# Antibody design review: small ribosomal subunit protein uS15

Target, small ribosomal subunit protein uS15: MSVTAERKAQIIKEFATVEGDTGSPEVQVAILTERINNLTEHFKDHKKDNHSRRGLLALVSSRRSLLDYLKKKDEARYTKLIGALGIRR

Starting Fv, heavy chain (HC) and light chain (LC) each numbered sequentially: VH: QVQLVQSGAEVKKPGASVKVSCKASGYTFSDHAIHWVRQAPGQGLEWMGWISPTSGDTNYAQKVQGRVTMTADTSTSTAYMDLRSLRSDDTAVYYCARHDYKHGIDVWGQGTTVTVSS VL: DIVMTQTPLSLSVTPGQPASISCKSSQSVQVSPGFNLLYWYLQKPGQPPQLLIYEASNRFSGVPDRFSGSGSGTDFTLKISRVEAEDVGIYYCMQFLNLLATFGQGTKVEIK

Backbone model:
Amino acid sequence: MSVTAERKAQIIKEFATVEGDTGSPEVQVAILTERINNLTEHFKDHKKDNHSRRGLLALVSSRRSLLDYLKKKDEARYTKLIGALGIRR
Amino acid sequence: QVQLVQSGAEVKKPGASVKVSCKASGYTFSDHAIHWVRQAPGQGLEWMGWISPTSGDTNYAQKVQGRVTMTADTSTSTAYMDLRSLRSDDTAVYYCARHDYKHGIDVWGQGTTVTVSS
Amino acid sequence: DIVMTQTPLSLSVTPGQPASISCKSSQSVQVSPGFNLLYWYLQKPGQPPQLLIYEASNRFSGVPDRFSGSGSGTDFTLKISRVEAEDVGIYYCMQFLNLLATFGQGTKVEIK
């Protein structure tokens, strides 16, 4: 369940803080959120796929780390991002 | 063009439940939390809560905690607000609204009138 | 809950004259220097609310420059430099600290 090039471009447009921004924490978190959603939908039909379960856990952990970094670095950007995506903590 | 289109008006009796739908178009539904806000006749705006379409996580205003359930269906780009154990003071216009990264709550649905009367 | 208090609750304004609306929060809505989670909405008669000002001072797209927002922390002001007939409606401030929103009571603006 990868993110298509078209979808990645939409995410960048929505969450980039400057033109050409493809690597900011906001863009990375938004991409991870899309991948988490894709794997979560996969789980609804493949509940015993342990490979996908480990993948989902790794994505959630990676997103948490980026969010913690962003909060420490810039609390305003963190606050705007979690409000838009509906991310508790 | 970003748009939120809500279900039609409802008339309910006390003790019943109501479920209002909010269909999104013109943007990526999963990128934006959906808020629900109500307005009783002649009164101000009252925030009810939000839902994350991706995770299904919610955050509810304390006044409606325990009586409201917000859900989202990403396959139809539709958010739902279900309010149970209706009382006459739940009579209001119910709005859904989109949370945009840059602007906060920026686009509102047209509103759904819910009338609770015996 | 963070209580948002608007004053006045009603304004009657001669066309072309300025208007000013105060919004005070029961606790600071400032997240960091220069960043306040404070928003202004206008609800015209028979319409849903529309965004005017985001993050205390930024005009939303299409909002005329006669609207301006200012303030920080707990005290915020919306100003309309020259009120026009289309500005009639109810103005609300809103805060969104800690992923919880609350609105002010609203300020009704009328033309006299």
């Amino acid at each position: 369940m990868s993110v298509t090039a078209e979808r990645k471009a939409q995410i960048i447009k929505e969450f980039a803080t400057v033109e050409g921004d493809t690597g900011s924490p906001e863009v990375q978190v938004a991409i991870l959120t899309e991948r988490i959603n894709n794997l979560t939908e996969h789980f609804k039909d493949h509940k015993k796929d342990n490979h996908s379960r480990r993948g989902l856990l790794a994505l959630v952990s990676s997103r948490r780390s980026l969010l913690d970094y962003l909060k420490k670095k810039d609390e305003a950007r963190y606050t705007k991002l979690i409000g838009a995506l509906g991310i508790r903590r | 063009q970003v748009q939120l289109v809500q279900s039609g008006a409802e008339v309910k009796k006390p003790g019943a439940s109501v479920k209002v739908s909010c269909k999104a178009s013109g943007y990526t539904f999963s990128d934006h939390a959906i808020h629900w806000v109500r307005q009783a006749p002649g009164q101000g705006l009252e925030w009810m809560g939000w839902i994350s379409p991706t995770s299904g996580d919610t955050n509810y205003a304390q006044k409606v905690q325990g009586r409201v359930t917000m859900t989202a269906d990403t396959s139809t780009s539709t958010a739902y607000m279900d309010l149970r154990s209706l009382r006459s003071d739940d009579t209001a216009v119910y709005y859904c609204a989109r949370h945009d990264y840059k602007h906060g709550i920026d686009v509102w649905g047209q509103g759904t009138t819910v009338t609770v009367s015996s | 809950d963070i209580v948002m208090t608007q004053t006045p609750l009603s304004l009657s304004v001669t066309p072309g004259q300025p208007a000013s609306i105060s919004c005070k929060s029961s606790q600071s809505v400032q997240v960091s220097p220069g960043f306040n989670l404070l928003y202004w909405y206008l609800q015209k008669p028979g319409q849903p609310p529309q965004l005017l000002i985001y993050e205390a001072s930024n005009r939303f797209s299409g909002v005329p420059d006669r609207f301006s927002g200012s303030g920080s922390g707990t005290d915020f002001t919306l100003k309309i430099s020259r009120v026009e007939a289309e500005d009639v409606g109810i103005y609300y401030c809103m805060q969104f600290l800690n992923l919880l929103a609350t609105f002010g009571q609203g300020t009704k603006v009328e033309i006299k």

All structures and binding outcomes here were computed, and none was measured.

## HC D31W + HC A33E

HC Asp31 formed a salt bridge with target Arg7 and touched Phe15, while HC Ala33 shared a backbone hydrogen bond with target Ala84. The variant's predicted affinity fell sharply from the start. No reliable pose emerged; glutamate may have fitted poorly so near the target's backbone.

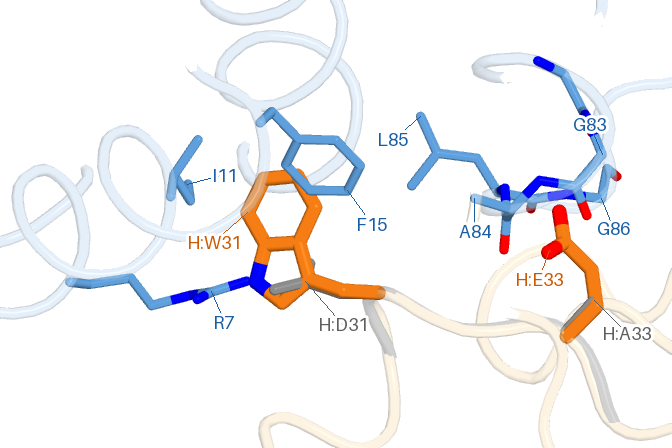
HC D31W + HC A33E overlaid on the starting pose, with old side chains gray, new ones orange, and target residues including Arg7, Phe15 and Ala84 blue. Only one of the repeated predictions is pictured each time, with dashes for its possible hydrogen bonds; only those that persist from model to model count as bonds in the text.

## HC Y101R + LC F35W

HC Tyr101 lay among target Phe15, Lys80, Leu81 and Ala84 and hydrogen-bonded to Glu26. LC Phe35 covered target Ala76, Thr79 and Lys80. The pair was flagged as probably far looser than the running best. Its placement was uncertain, but arginine near target Lys80 could have been repelled.

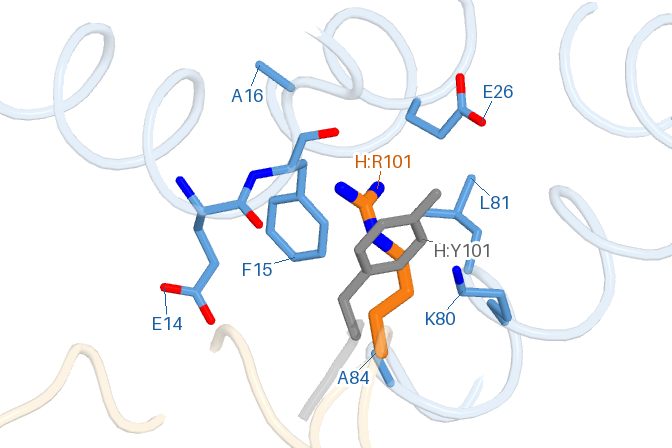
HC Y101R overlaid on the starting pose, near target Phe15, Glu26 and Lys80.

## HC T28D + LC F35H

HC Thr28 touched target Arg7, and LC Phe35 rested against target Ala76, Thr79 and Lys80. With these changes, the binder was predicted to hold much less firmly. It found no dependable pose, perhaps because histidine was too polar to replace phenylalanine.

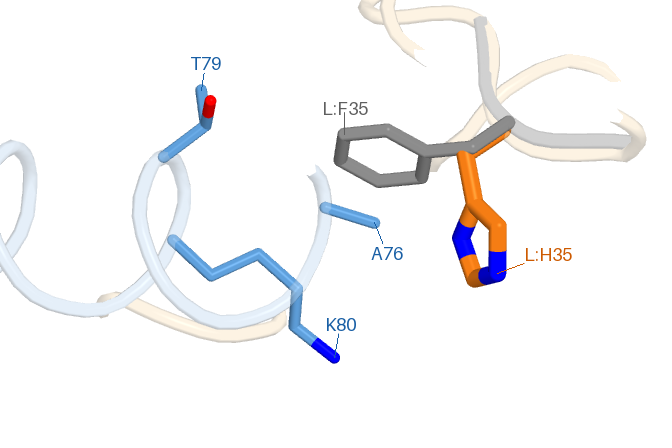
LC F35H overlaid on the starting pose, near target Ala76, Thr79 and Lys80.

## HC W50D + HC T54K

HC Trp50 lay against target Gly86 and Arg88, and HC Thr54 against target Asn37. Computed affinity decreased greatly. No convincing complex formed, possibly because aspartate could not cover the target's loop as the broad ring had.

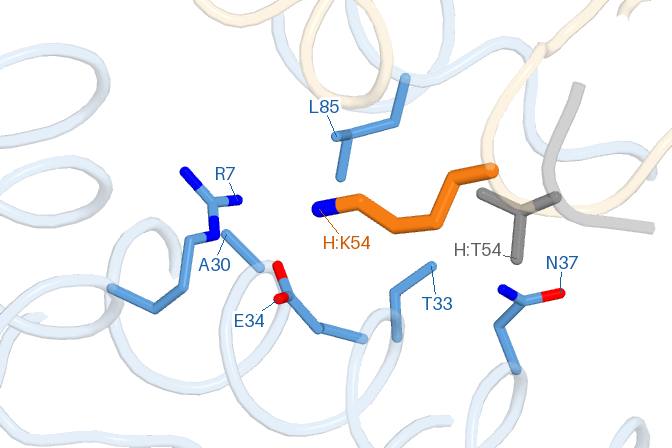
HC T54K near target Thr33, Glu34 and Asn37.

## HC K102E + LC L37S

HC Lys102 grazed target Glu14 and Lys80, while LC Leu37 met target Thr79. This design was expected to be far looser than the running best. Its pose was unresolved, though the reversed charge may have repelled target Glu14.

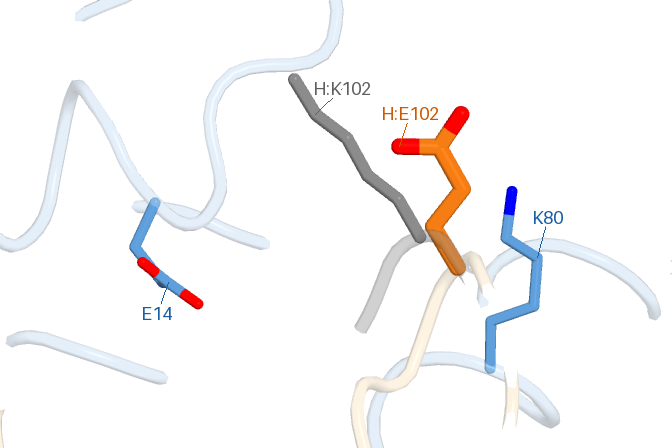
HC K102E overlaid on the starting pose, near target Glu14 and Lys80.

## HC S55N + HC Y101F

HC Ser55 skimmed target Gly86, and HC Tyr101 hydrogen-bonded to target Glu26. With both replaced, the modelled binder held less firmly. HC Asn55 stayed peripheral, HC Phe101 kept the ring contacts without the hydrogen bond, and HC Thr54 left target Asn37. Neither loss was clearly the cause.

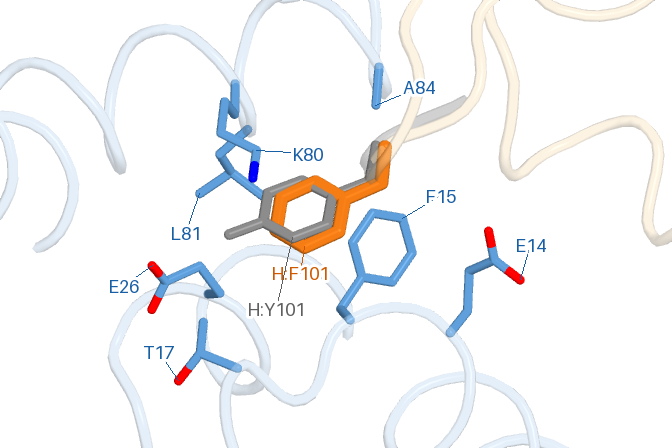
HC Y101F among target Phe15, Glu26 and Leu81.

## HC S52N + LC F35L

HC Ser52 hydrogen-bonded to the backbone of target Leu85, and LC Phe35 spanned target Ala76, Thr79 and Lys80. Predicted affinity decreased. HC Asn52 added a bond to target Gly86, but LC Leu35 missed target Thr79 and HC Asp31 lost its salt bridge. The losses plausibly outweighed the new bonding.

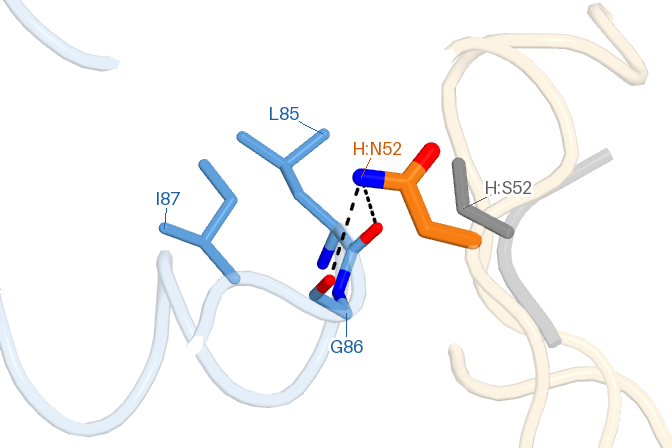
HC S52N beside target Leu85, Gly86 and Ile87.

## HC H99L + HC Y101W

HC His99 sat against target Gly83 and Ala84, and HC Tyr101 between target Phe15 and Leu81. The prediction flagged the pair as far looser than the running best. It could not be placed confidently; tryptophan may have overfilled the tyrosine's space.

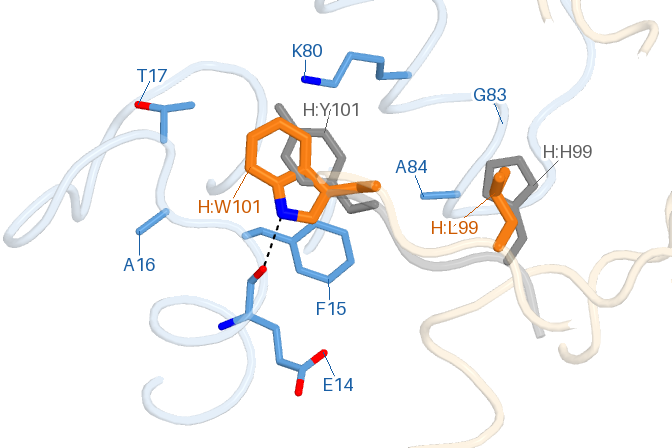
HC H99L + HC Y101W near target Phe15, Lys80 and Ala84.

## HC T54L + LC S32F

HC Thr54 contacted target Asn37, while LC Ser32 only brushed target Ala76. With both enlarged, the binder was expected to hold much less firmly. No trustworthy pose remained, perhaps because these edge positions had little room.

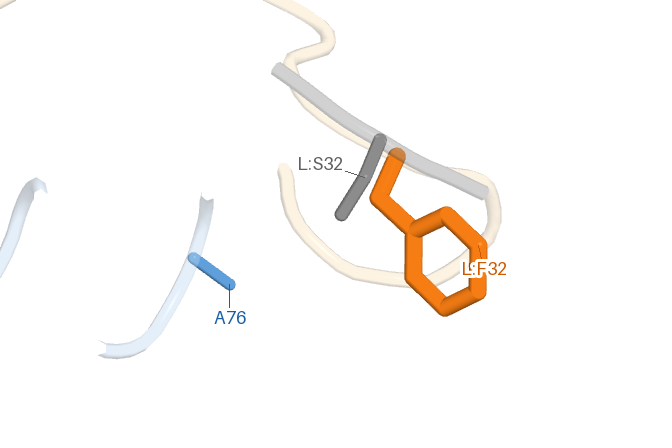
LC S32F overlaid on the starting pose, beside target Ala76.

## HC T28I + LC V31L

HC Thr28 met target Arg7, and LC Val31 met target Glu75. The variant's computed affinity decreased. HC Ile28 kept its partner, and LC Leu31 also reached target Ala76 and Thr79. However, HC His32 lost its bond to target Glu14 and HC Trp50 left target Arg88, suggesting an unfavorable shift.

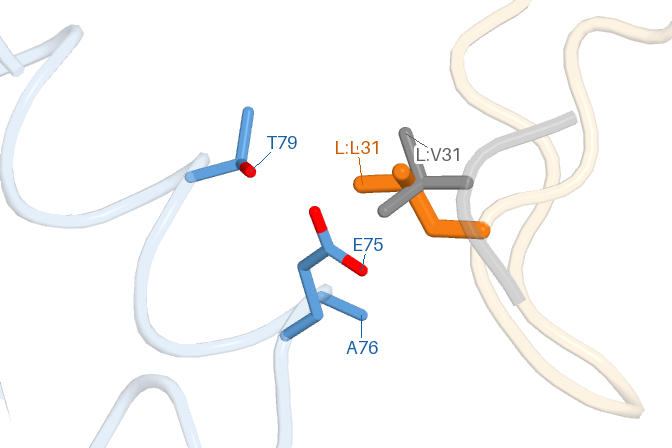
LC V31L against target Glu75, Ala76 and Thr79.

## HC T28I + HC T54G

HC Thr28 and HC Thr54 touched target Arg7 and Asn37, respectively. The pair was flagged as probably far tighter, and became the running best. HC Ile28 now lay against target Gln10 and Glu14, HC Gly54 scarcely reached target Asn37, and LC Leu99 gained target Arg88. Since HC T28I also appeared in the preceding design, removing the HC Thr54 side chain may have let the binder settle, though neither change was tested alone.

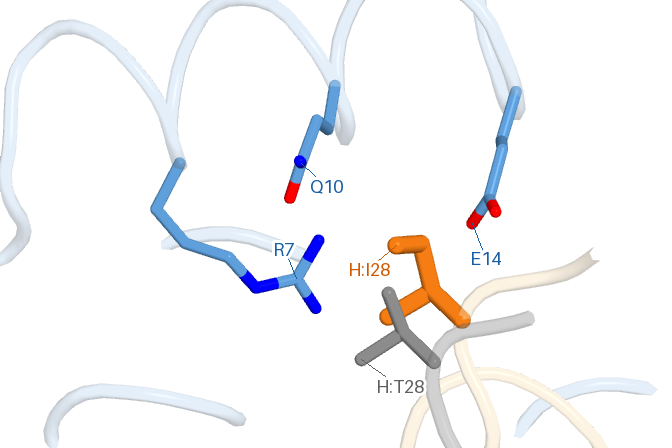
HC T28I near target Arg7, Gln10 and Glu14.

## LC V31Y + LC L37F

LC Val31 and LC Leu37 contacted target Glu75 and Thr79, respectively. With two aromatic replacements, the modelled binder held far less firmly. Its pose was undetermined; the rings may have crowded that helix.

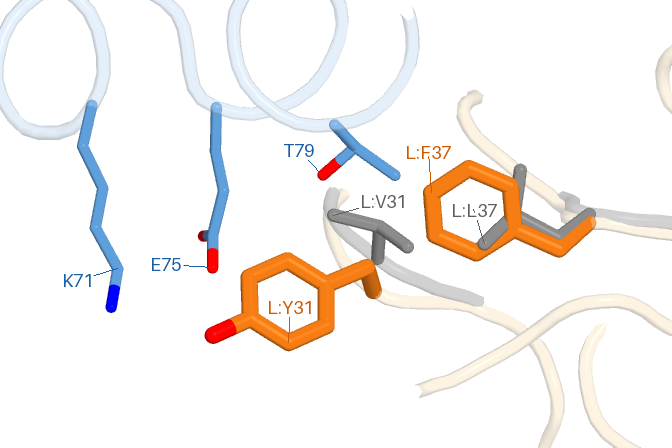
LC V31Y + LC L37F overlaid on the earlier pose, near target Lys71, Glu75 and Thr79.

## HC D31F + LC L37V

HC Asp31 paired with target Arg7 but sat near the like charges of Glu14 and Glu34. LC Leu37 touched target Thr79. Predicted affinity increased, and both changes were carried forward. HC Phe31 nestled among target Ile11, Phe15, Ala30, Glu34 and Leu85, while HC Ile28 and HC His32 gained hydrogen bonds to target Glu14. LC Val37 made little contact. Replacing a repelled charge with nonpolar packing probably repaid the lost salt bridge.

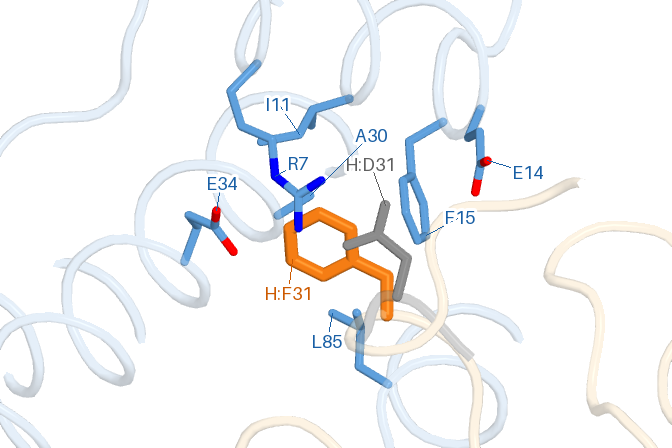
HC D31F among target Ile11, Phe15, Glu34 and Leu85.

## HC F31W + HC H99V

HC Phe31 occupied that largely nonpolar patch, and HC His99 covered target Gly83 and Ala84. This design was predicted to be looser than the running best. HC Trp31 hydrogen-bonded to target Glu34 but left Phe15, Ala30 and Leu85, and HC Val99 kept only target Ala84. Tryptophan seemed too large for the patch.

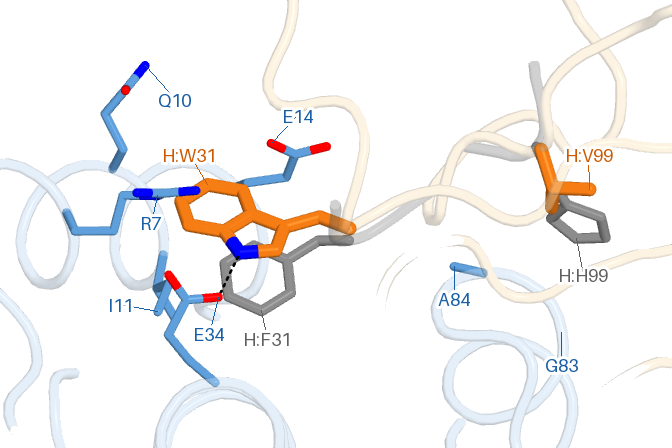
HC F31W + HC H99V near target Ile11, Glu34 and Ala84.

## HC Y101Q + LC E55Q

HC Tyr101 hydrogen-bonded to target Glu26, and LC Glu55 formed a salt bridge with target Lys80. With two glutamines, the binder was expected to hold about as firmly, and the running best stood. Both interactions disappeared, but HC Gln101 still touched target Phe15, Lys80 and Leu81. That packing apparently mattered more than the polar links.

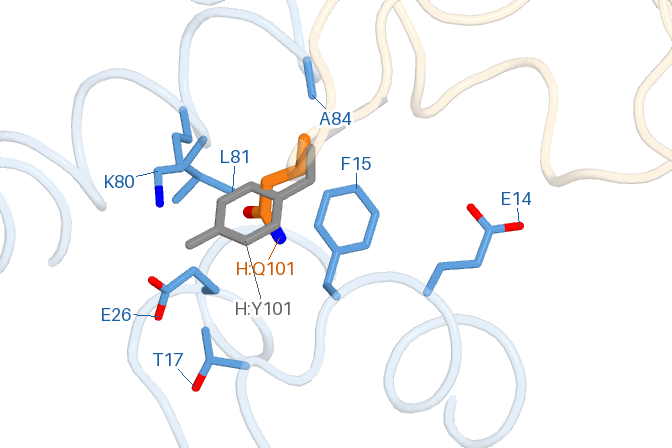
HC Y101Q among target Phe15, Glu26, Lys80 and Leu81.

## HC F31L + HC H32N

HC Phe31 contacted the patch around target Ile11, Phe15 and Leu85, and HC His32 bonded to target Glu14. Computed affinity increased, making this the running best. HC Leu31 kept the patch, trading target Ala30 for Thr33, and HC Asn32 preserved the bond. HC Ser30 gained a hydrogen bond to target Glu34, so the smaller pair may have seated the loop better.

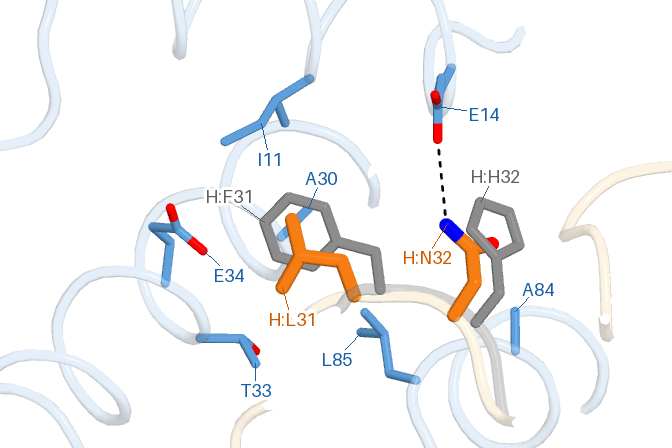
HC F31L + HC H32N near target Ile11, Glu14, Thr33 and Leu85.

## HC I28H + LC F35V

HC Ile28 lay along target Gln10, Ile11 and Glu14, and LC Phe35 across target Ala76, Thr79 and Lys80. The pair was flagged as probably looser than the running best. HC His28 swapped its packing for hydrogen bonds to target Arg7 and Glu34, while LC Val35 reached only target Ala76. Reduced nonpolar coverage at either site was a likely cause.

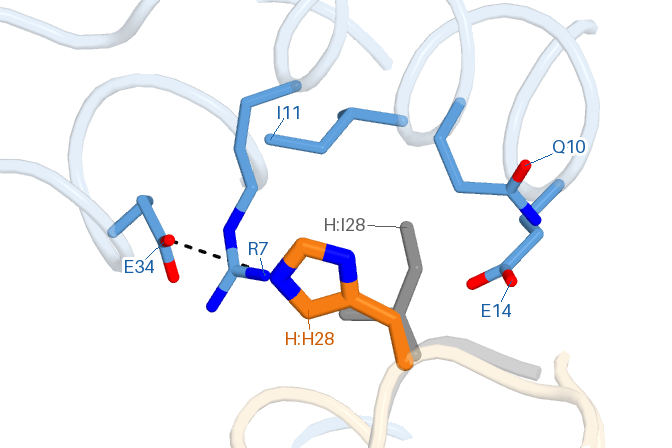
HC I28H near target Arg7, Ile11 and Glu34.

## HC H99N + LC F60L

HC His99 touched target Gly83 and Ala84, whereas LC Phe60 had no consistent partner. With both changed, the modelled binder held about as firmly, and neither change was kept. HC Asn99 retained target Ala84 and LC Leu60 stayed unengaged, suggesting that the contact with target Gly83 was dispensable.

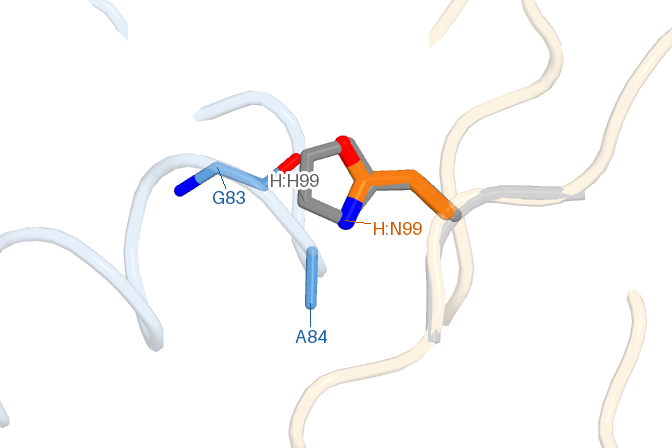
HC H99N beside target Gly83 and Ala84.

## HC T28I + HC D31L + HC H32N + HC T54G + LC L37V

The best design overall, predicted to bind far more tightly than the start, was: VH: QVQLVQSGAEVKKPGASVKVSCKASGYIFSLNAIHWVRQAPGQGLEWMGWISPGSGDTNYAQKVQGRVTMTADTSTSTAYMDLRSLRSDDTAVYYCARHDYKHGIDVWGQGTTVTVSS VL: DIVMTQTPLSLSVTPGQPASISCKSSQSVQVSPGFNVLYWYLQKPGQPPQLLIYEASNRFSGVPDRFSGSGSGTDFTLKISRVEAEDVGIYYCMQFLNLLATFGQGTKVEIK

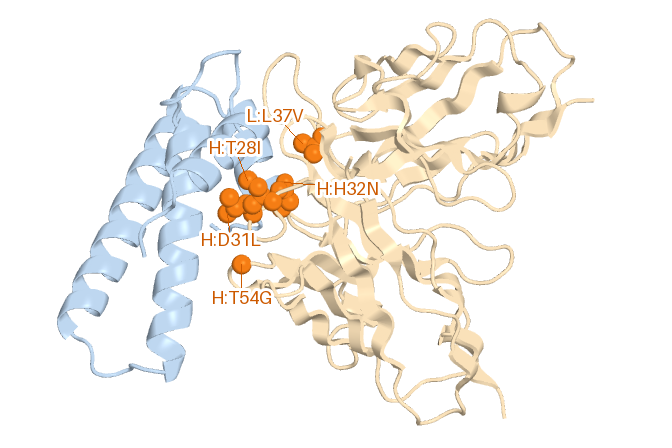
The final complex, with the target pale blue, the binder pale orange and side chains differing from the start as orange spheres.

The predictions favored nonpolar side chains on the first HC loop: isoleucine at HC 28 along target Gln10, Ile11 and Glu14, and leucine or phenylalanine at HC 31 against target Ile11, Phe15 and Leu85. Small polar neighbors, HC Ser30 and HC Asn32, bonded to the surrounding charges, and glycine was favored at HC 54.

HC Ala33 and HC Ser52 bonded to the target's backbone, HC Trp50 covered target Gly86 and Arg88, and LC Phe35 spanned target Ala76, Thr79 and Lys80. Every design replacing that phenylalanine fared worse. HC 101 accepted tyrosine or glutamine against target Phe15 and Leu81.

The predictions disfavored tryptophan at HC 31 or HC 101 and added bulk at HC 54, LC 31, LC 32 or LC 37, and extra hydrogen bonds did not make up for lost packing. Because changes came in pairs, each of these preferences remained an inference.